# A nanobody against a putative acetyltransferase

The surface this nanobody covers is built from helices, neighbouring strands and loops of a putative acetyltransferase from Hyphomicrobiales. It mixes small and hydrophobic side chains with histidines and charged groups.

Target sequence: MSKVNIERARSADGAGIATIYLTATAKLGFLPRRHNAADMWHHFSTMPTQQETWVAKHNGRIAAFLAISAGRPNWIDHLYVHPSAQNKNLGALLLDQAKISAPHGFQLWTFRQNRGAQRFYRRHGLTIAERTDGRRNEEHLADLRYVWRPTKGL

Starting nanobody: QVQLQESGGGLVQPGGSLRLSCAASGDTSNIQVVGWYRQAPGHQRELVAVKESDGSTYYTESVKGRFTISRDNARKMVYLQMNSLKPEDTAVYYCNAVKLVREDDIITVAQYWGQGTQVTVSS

Modelled complex:
Amino acid sequence: MSKVNIERARSADGAGIATIYLTATAKLGFLPRRHNAADMWHHFSTMPTQQETWVAKHNGRIAAFLAISAGRPNWIDHLYVHPSAQNKNLGALLLDQAKISAPHGFQLWTFRQNRGAQRFYRRHGLTIAERTDGRRNEEHLADLRYVWRPTKGL
Amino acid sequence: QVQLQESGGGLVQPGGSLRLSCAASGDTSNIQVVGWYRQAPGHQRELVAVKESDGSTYYTESVKGRFTISRDNARKMVYLQMNSLKPEDTAVYYCNAVKLVREDDIITVAQYWGQGTQVTVSS
Repeated sequence: MSKVNIERARSADGAGIATIYLTATAKLGFLPRRHNAADMWHHFSTMPTQQETWVAKHNGRIAAFLAISAGRPNWIDHLYVHPSAQNKNLGALLLDQAKISAPHGFQLWTFRQNRGAQRFYRRHGLTIAERTDGRRNEEHLADLRYVWRPTKGL
Repeated sequence: QVQLQESGGGLVQPGGSLRLSCAASGDTSNIQVVGWYRQAPGHQRELVAVKESDGSTYYTESVKGRFTISRDNARKMVYLQMNSLKPEDTAVYYCNAVKLVREDDIITVAQYWGQGTQVTVSS
């Protein structure tokens, strides 16, 4: 029986994280190829030392990652799952970790054309807070800001 | 499994040069990325240079223009040419390989490391 563990990423995980990003985004046909390999490697190789980063490991190997940064509420800057692992609930496990790490709420951007991500976020309790035409983002693609807030107790 | 063995470290003066070598063996199919990391005492391992299978390269800012990563696929070798060495480059240098592994219909990322080779830059 396969085992999935959610672990805090270390600096040595950087190449693995970057490889997940590359393979996951290759399946997204709507994304322009604006970033070169050097910028991508710099960003993802240093990410575990720059911000709170979590990896989902399947039998000890990285299959998905999530990155969180400061904000009001906190930002999820990245959540990527290798396409072959999407039916293993890894994204949901990483979102559960984000709810632990940011118990008062979090927010994220996703492109309007990424309908799979939108369905996933809605299914896990996020709602749209903002829509843009994308003129101000780097990709110039319309995007949506999703927000998660804990359910208020009484 | 992939085995990596580094060589070429040593003691050099500031401004000197070294060439690190990394021999890969075992199942080297589907290696997507090779690279070099370094670790100074009391610090986490940091990425120094990367070469992807398509030939694309990355260098951390502090080594750009001084270090060159190269790969010889026929000999299964990875190299790091280090020029204009500074005391700040003193560290153990590790060869790294990143491989896609299919297991249980899931593709995951495996990382492999060598034992490290010491580079010391001092007068």

All structures and binding effects here are computed predictions, not measurements. Numbering runs sequentially along each chain, without an antibody scheme. Edited residues belong to the binder, and their contact partners to the target. Each candidate is made from and compared with the current lead, initially the starting nanobody.

## Around the target's Arg61 and Trp41

What do Glu52Gln, Leu100Val, Val101Leu and Thr108Arg do? Glu52 hydrogen-bonds to Trp41, Leu100 grazes Thr19 and Thr23, and Val101 and Thr108 rest against Arg61.

Prediction: Predicted affinity falls, and no reliable pose emerges. Placing an arginine beside the target's Arg61 may cause repulsion.

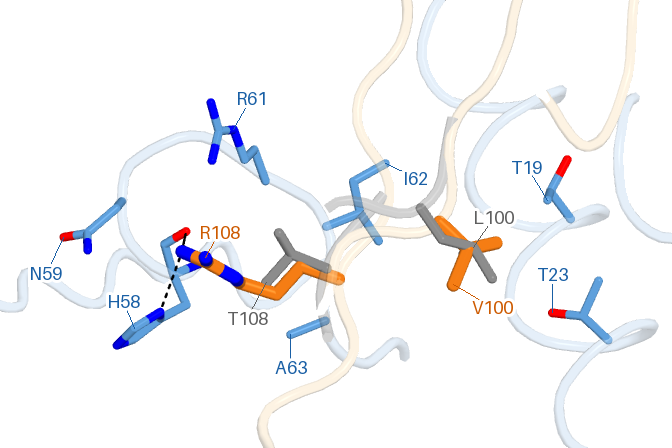
Thr108Arg and Leu100Val near the target's Arg61, Thr19 and Thr23, with old side chains gray, new ones orange and target residues blue. Only one of the repeated predictions is pictured each time, with dashes for its possible hydrogen bonds; the text follows the consensus of the predictions, so the two can differ.

What about Asn30Gly and Ala110His? Asn30 has no stable partner, and Ala110 only brushes Arg61.

Prediction: The pair is predicted to improve binding and becomes the current lead. His110 lies against Arg61 and hydrogen-bonds to it, while the binder's Val101 loses that partner. Gly30 makes no steady contact, so the histidine's longer reach is the likelier cause.

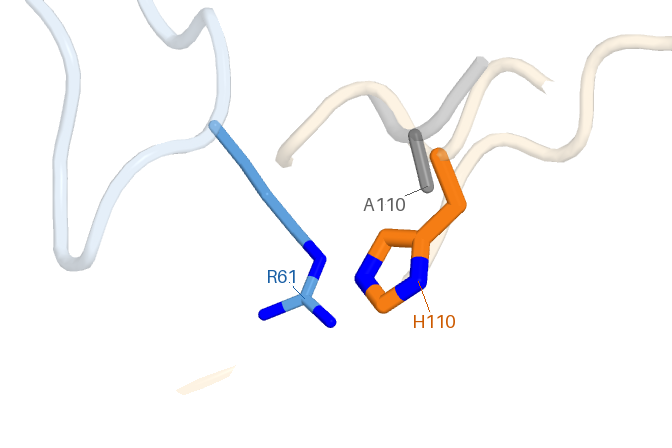
Ala110His beside the target's Arg61.

How do Gln32Thr, Tyr58Asp, Leu100Arg and Ile107Leu fare? Gln32 has no steady partner. Tyr58 covers Ala37, Ala38 and Trp41, Leu100 meets Thr19 and Ile20, and Ile107 touches His82.

Prediction: The candidate is far inferior by the score, with no dependable pose. Burying charges against largely nonpolar patches is probably costly.

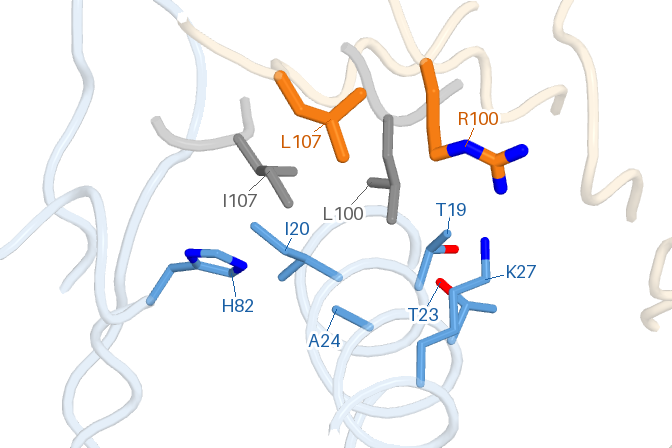
Ile107Leu and Leu100Arg overlaid on the lead's pose, near the target's Thr19, Ile20 and His82.

What follows from Tyr58Thr, Leu100Phe, Arg102Lys and Asp105Phe? Tyr58 and Leu100 sit as before. Arg102 and Asp105 skim Ser84, and Asp105 also Ala85.

Prediction: Predicted affinity falls sharply, and the placement is uncertain. Both replacements of Tyr58 remove a ring from beside the target's Trp41, a possible shared cause.

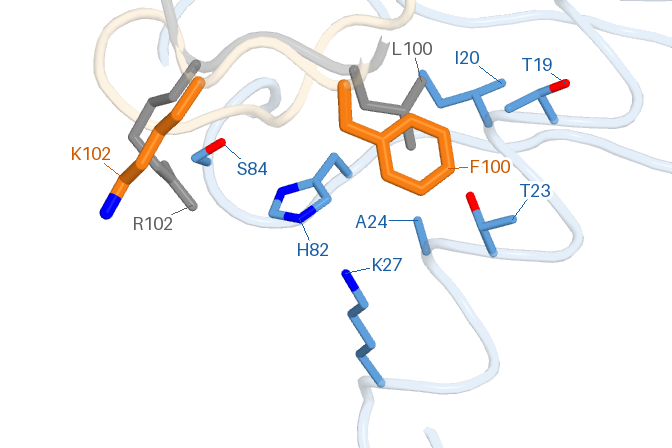
Leu100Phe and Arg102Lys overlaid on the lead's pose, near the target's Ile20, Thr23 and Ser84.

## CDR3 and its neighbours

What happens with Asp104Tyr and Gln111Tyr? Asp104 hydrogen-bonds to Ser2 and touches His58. Gln111 hydrogen-bonds to the backbone of Ala12 and Gly16.

Prediction: The predicted effect is strongly negative, with no settled pose. Bulky rings may not fit where the smaller polar groups sit.

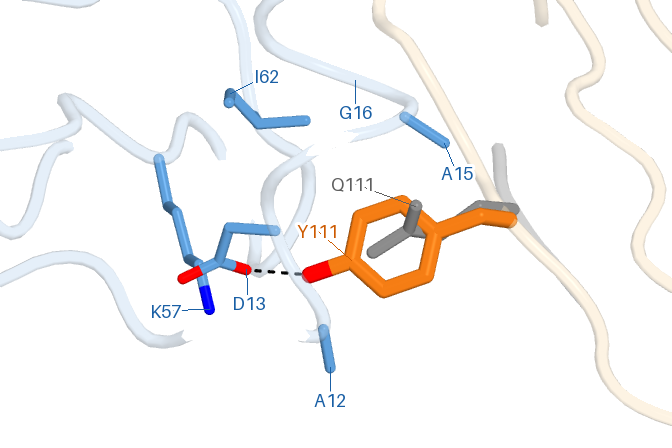
Gln111Tyr near the target's Ala12 and Gly16.

How does the binder take Val33Pro, Val50Arg and Ile107Val? Both valines contact Trp41, Val33 also meets Thr19, and Ile107 leans on His82.

Prediction: By the model, it is much less likely to bind, and its position is unresolved. Proline may distort the backbone at 33, and arginine may crowd the target's Trp41.

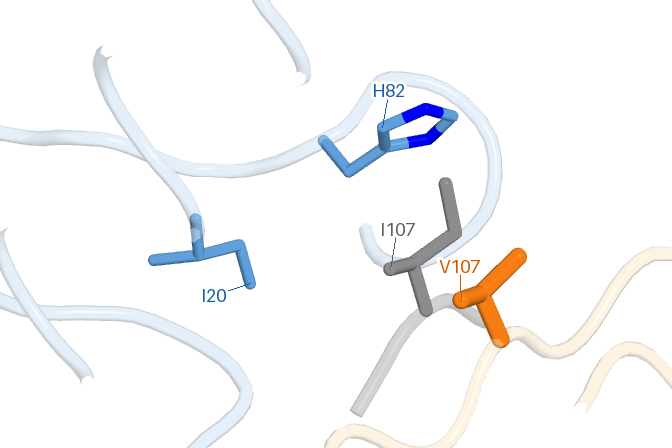
Ile107Val overlaid on the lead's pose, near the target's Ile20 and His82.

What comes of Ile106Leu, Thr108Phe, His110Ser and Gln111Asn? Ile106 touches His58, Ala85 and Lys88. Thr108 and His110 lie on Arg61, and Gln111 bonds to the target's backbone.

Prediction: These edits are predicted to impair binding severely and leave no trustworthy pose. Serine is probably too short to replace the histidine, and phenylalanine may be too large.

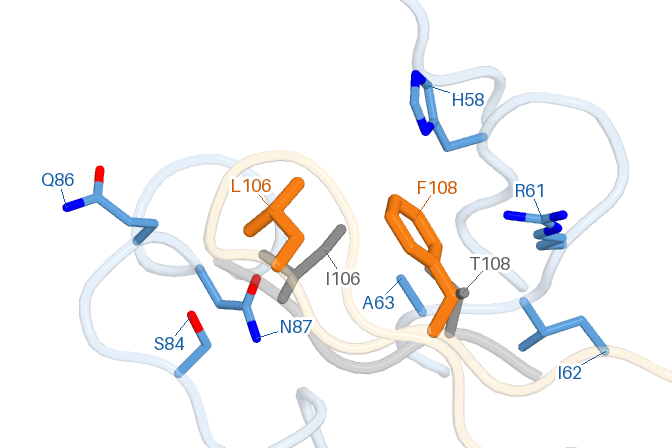
Ile106Leu and Thr108Phe near the target's His58, Arg61 and Ser84.

And Asp104Ser, Asp105Gly, His110Tyr and Gln111Tyr? The aspartates lie by Ser2 and His58, and by Ser84 and Ala85, respectively. His110 and Gln111 make the hydrogen bonds already described.

Prediction: Predicted affinity falls steeply, without a convincing pose. Replacing several hydrogen-bonding residues while loosening the loop with glycine may be too disruptive.

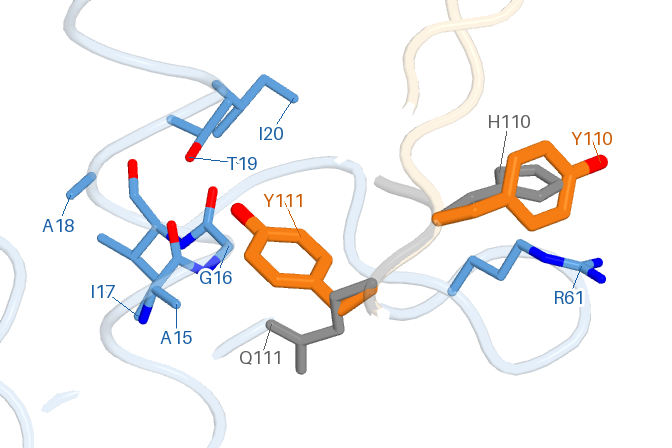
Gln111Tyr and His110Tyr overlaid on the lead's pose, near the target's Gly16 and Arg61.

What do Leu100Gln and Ile107Leu do together? Leu100 rests on Thr19 and Ile20, and Ile107 on His82.

Prediction: The pair is far inferior by the score and cannot be placed reliably. A polar amide probably suits the target's Ile20 poorly, though the changed branching at 107 could also matter.

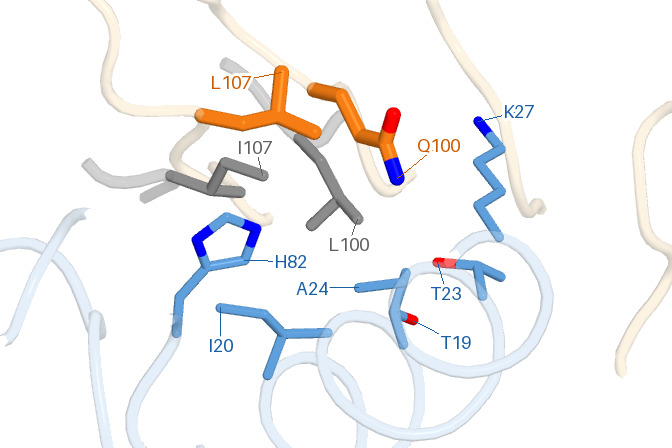
Ile107Leu and Leu100Gln overlaid on the lead's pose, near the target's Thr19, Ile20 and His82.

## The target's helices

What is the effect of Gln32Val, Glu52Leu and Val98Tyr? Gln32 lacks a steady partner, Glu52 hydrogen-bonds to Trp41, and Val98 touches Thr19.

Prediction: Predicted affinity rises, making this the current lead. Val32 meets Thr23, Leu52 meets Leu22, and Tyr98 lies on Ala15. Wider nonpolar coverage of the helix plausibly outweighs the lost hydrogen bond, though no edit can be credited alone.

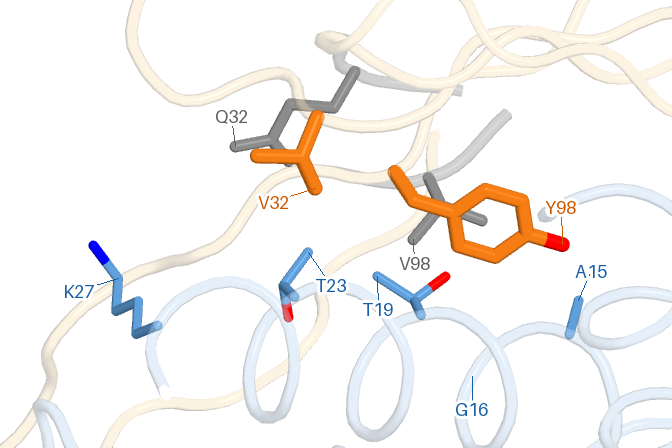
Val98Tyr and Gln32Val near the target's Ala15, Thr19 and Thr23.

How do Leu52Tyr, Leu100Arg, Val109Met and His110Gln compare? Leu52 touches Leu22, Leu100 touches Thr23 and His82, and His110 bonds to Arg61. Val109 sits on Thr19 and Ile20 and pairs its backbone with Ile62.

Prediction: The model finds binding much less likely and offers no firm pose. Larger side chains may overfill these sites and disturb the backbone pairing.

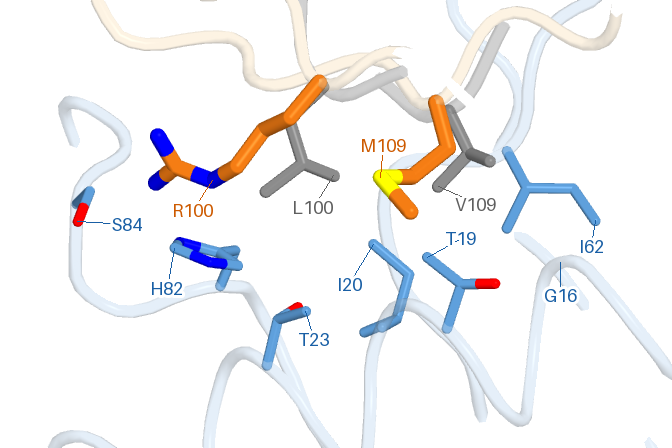
Val109Met and Leu100Arg overlaid on the lead's pose, near the target's Thr19, Ile20 and Ile62.

## The target's loops and the rim of the site

What about Val33Asn, Asp105Glu and Ile106Val? Val33 contacts Thr19 and Trp41, Asp105 lies against Lys88, and Ile106 reaches His58, Lys88 and Leu90.

Prediction: The predicted effect is negative. Asn33 hydrogen-bonds to Thr19, but Glu105 slips off Lys88 and Val106 no longer reaches Leu90. Looser packing around the loop tip may be responsible.

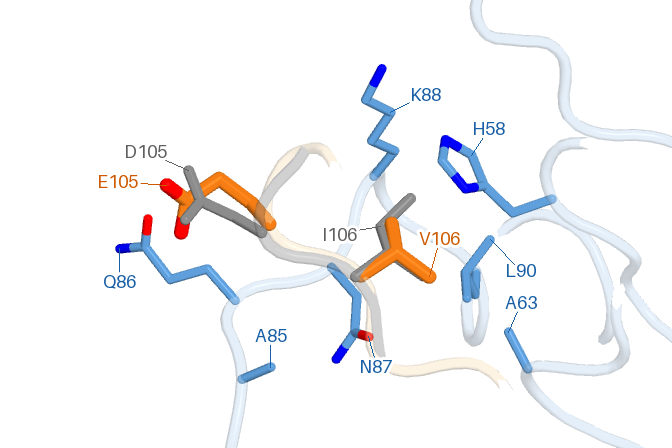
Ile106Val and Asp105Glu near the target's His58, Lys88 and Leu90.

What results from Val50Ile, Asp104Gln and Asp105Tyr? Val50 touches Trp41, Asp104 hydrogen-bonds to His58, and Asp105 meets Lys88.

Prediction: Predicted affinity falls a long way. Ile50 keeps Trp41, but Gln104 only grazes Ser2 and His58, and Tyr105 only Asn87. Removing both negative charges near the target's histidine and lysine probably weakens the loop's hold.

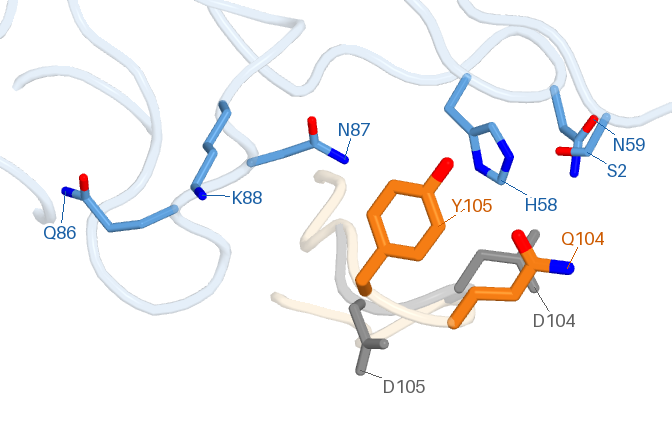
Asp104Gln and Asp105Tyr near the target's His58, Asn87 and Lys88.

How do Val33Ser, Arg102Glu, Ile107Pro and Gln111Asp fare? Val33 touches Thr19 and Trp41, and Arg102 bonds to the backbone of Ser84. Ile107 covers His82, Ser84 and Ala85, while Gln111 now has no steady partner.

Prediction: The candidate is superior by the score and becomes the current lead. Pro107 keeps the same partners. Ser33, Glu102 and Asp111 merely brush Trp41, Ser84 and Arg61, respectively. Leu52 gains Ala37 and Ala38, while His110 loses its hydrogen bond. The contacts do not clearly explain the gain, though proline may stiffen the loop and the added negative charge may suit nearby basic residues.

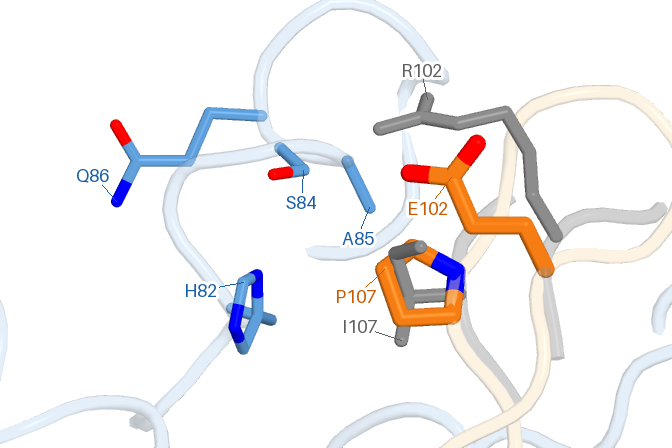
Ile107Pro and Arg102Glu near the target's His82, Ser84 and Ala85.

What do Leu52Arg, Asp54Arg and Ile106Val do? Leu52 nestles among Leu22, Ala37, Ala38 and Trp41. Asp54 bonds to the backbone of Ala37, and Ile106 touches His58 and Lys88.

Prediction: The set is predicted to impair binding greatly, and no clear pose survives. Arginine at 52 would probably force a long, charged chain into a hydrophobic hollow.

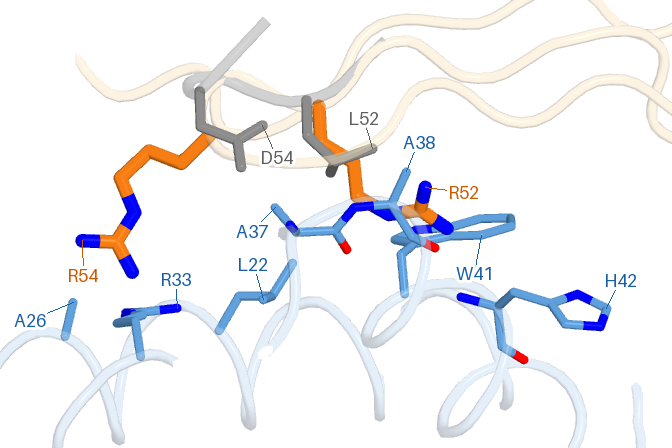
Leu52Arg and Asp54Arg overlaid on the lead's pose, near the target's Leu22, Ala37 and Trp41.

What follows from Leu100Tyr and Pro107Asn? Leu100 touches Thr19, Thr23 and His82, and Pro107 covers His82, Ser84 and Ala85.

Prediction: The predicted effect is strongly negative. Tyr100 adds Ile20 and Asn107 hydrogen-bonds to His82, but Asn107 gives up Ser84 and Ala85. Elsewhere, Val32 leaves Thr23 and Asp54 loses its bond to Ala37. The bulkier ring or more flexible loop may shift the whole binder.

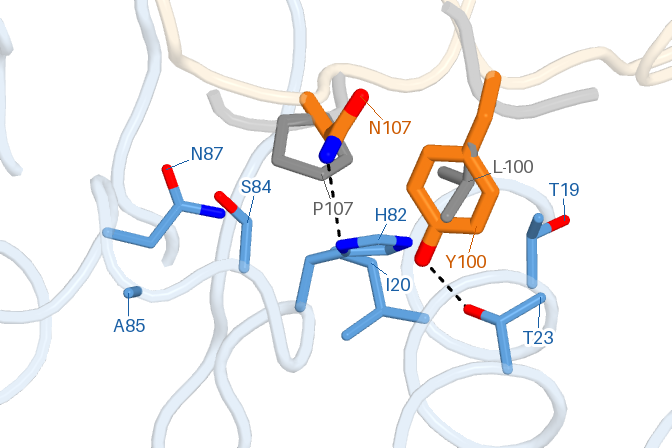
Leu100Tyr and Pro107Asn near the target's Ile20, His82 and Ser84.

## What this target wants

The best design carries Asn30Gly, Gln32Val, Val33Ser, Glu52Leu, Val98Tyr, Arg102Glu, Ile107Pro, Ala110His and Gln111Asp. It is far superior to the start by the score, and its interface is modelled with confidence.

Final nanobody: QVQLQESGGGLVQPGGSLRLSCAASGDTSGIVSVGWYRQAPGHQRELVAVKLSDGSTYYTESVKGRFTISRDNARKMVYLQMNSLKPEDTAVYYCNAYKLVEEDDIPTVHDYWGQGTQVTVSS

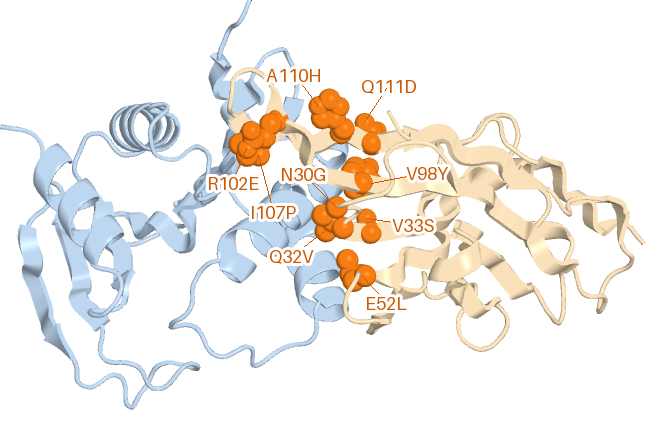
The whole final complex, with the target pale blue, the binder pale orange and side chains that differ from the start as orange spheres.

Because edits always come in groups, preferences at single positions are inferences. The predictions favor nonpolar coverage of the target's helix from Ala15 to Thr23, using the binder's Val32, Tyr98, Leu100 and Val109, with Val109 also pairing its backbone with the target's Ile62. Around the target's Trp41 they favor aliphatic Val50 and Leu52, flanked by Asp54 bonding to Ala37 and Tyr58 bonding to His42.

In CDR3 they favor aspartates at 104 and 105, Ile106 against the target's His58 and Lys88, and compact Pro107 against its His82 loop. Thr108 and His110 suit the target's Arg61.

The predictions argue against arginine at binder positions 50, 52, 100 and 108, aromatic rings at 100, 104, 105, 108 and 111, and loss of the ring at 58. A new hydrogen bond seems a poor trade when the surrounding packing is lost.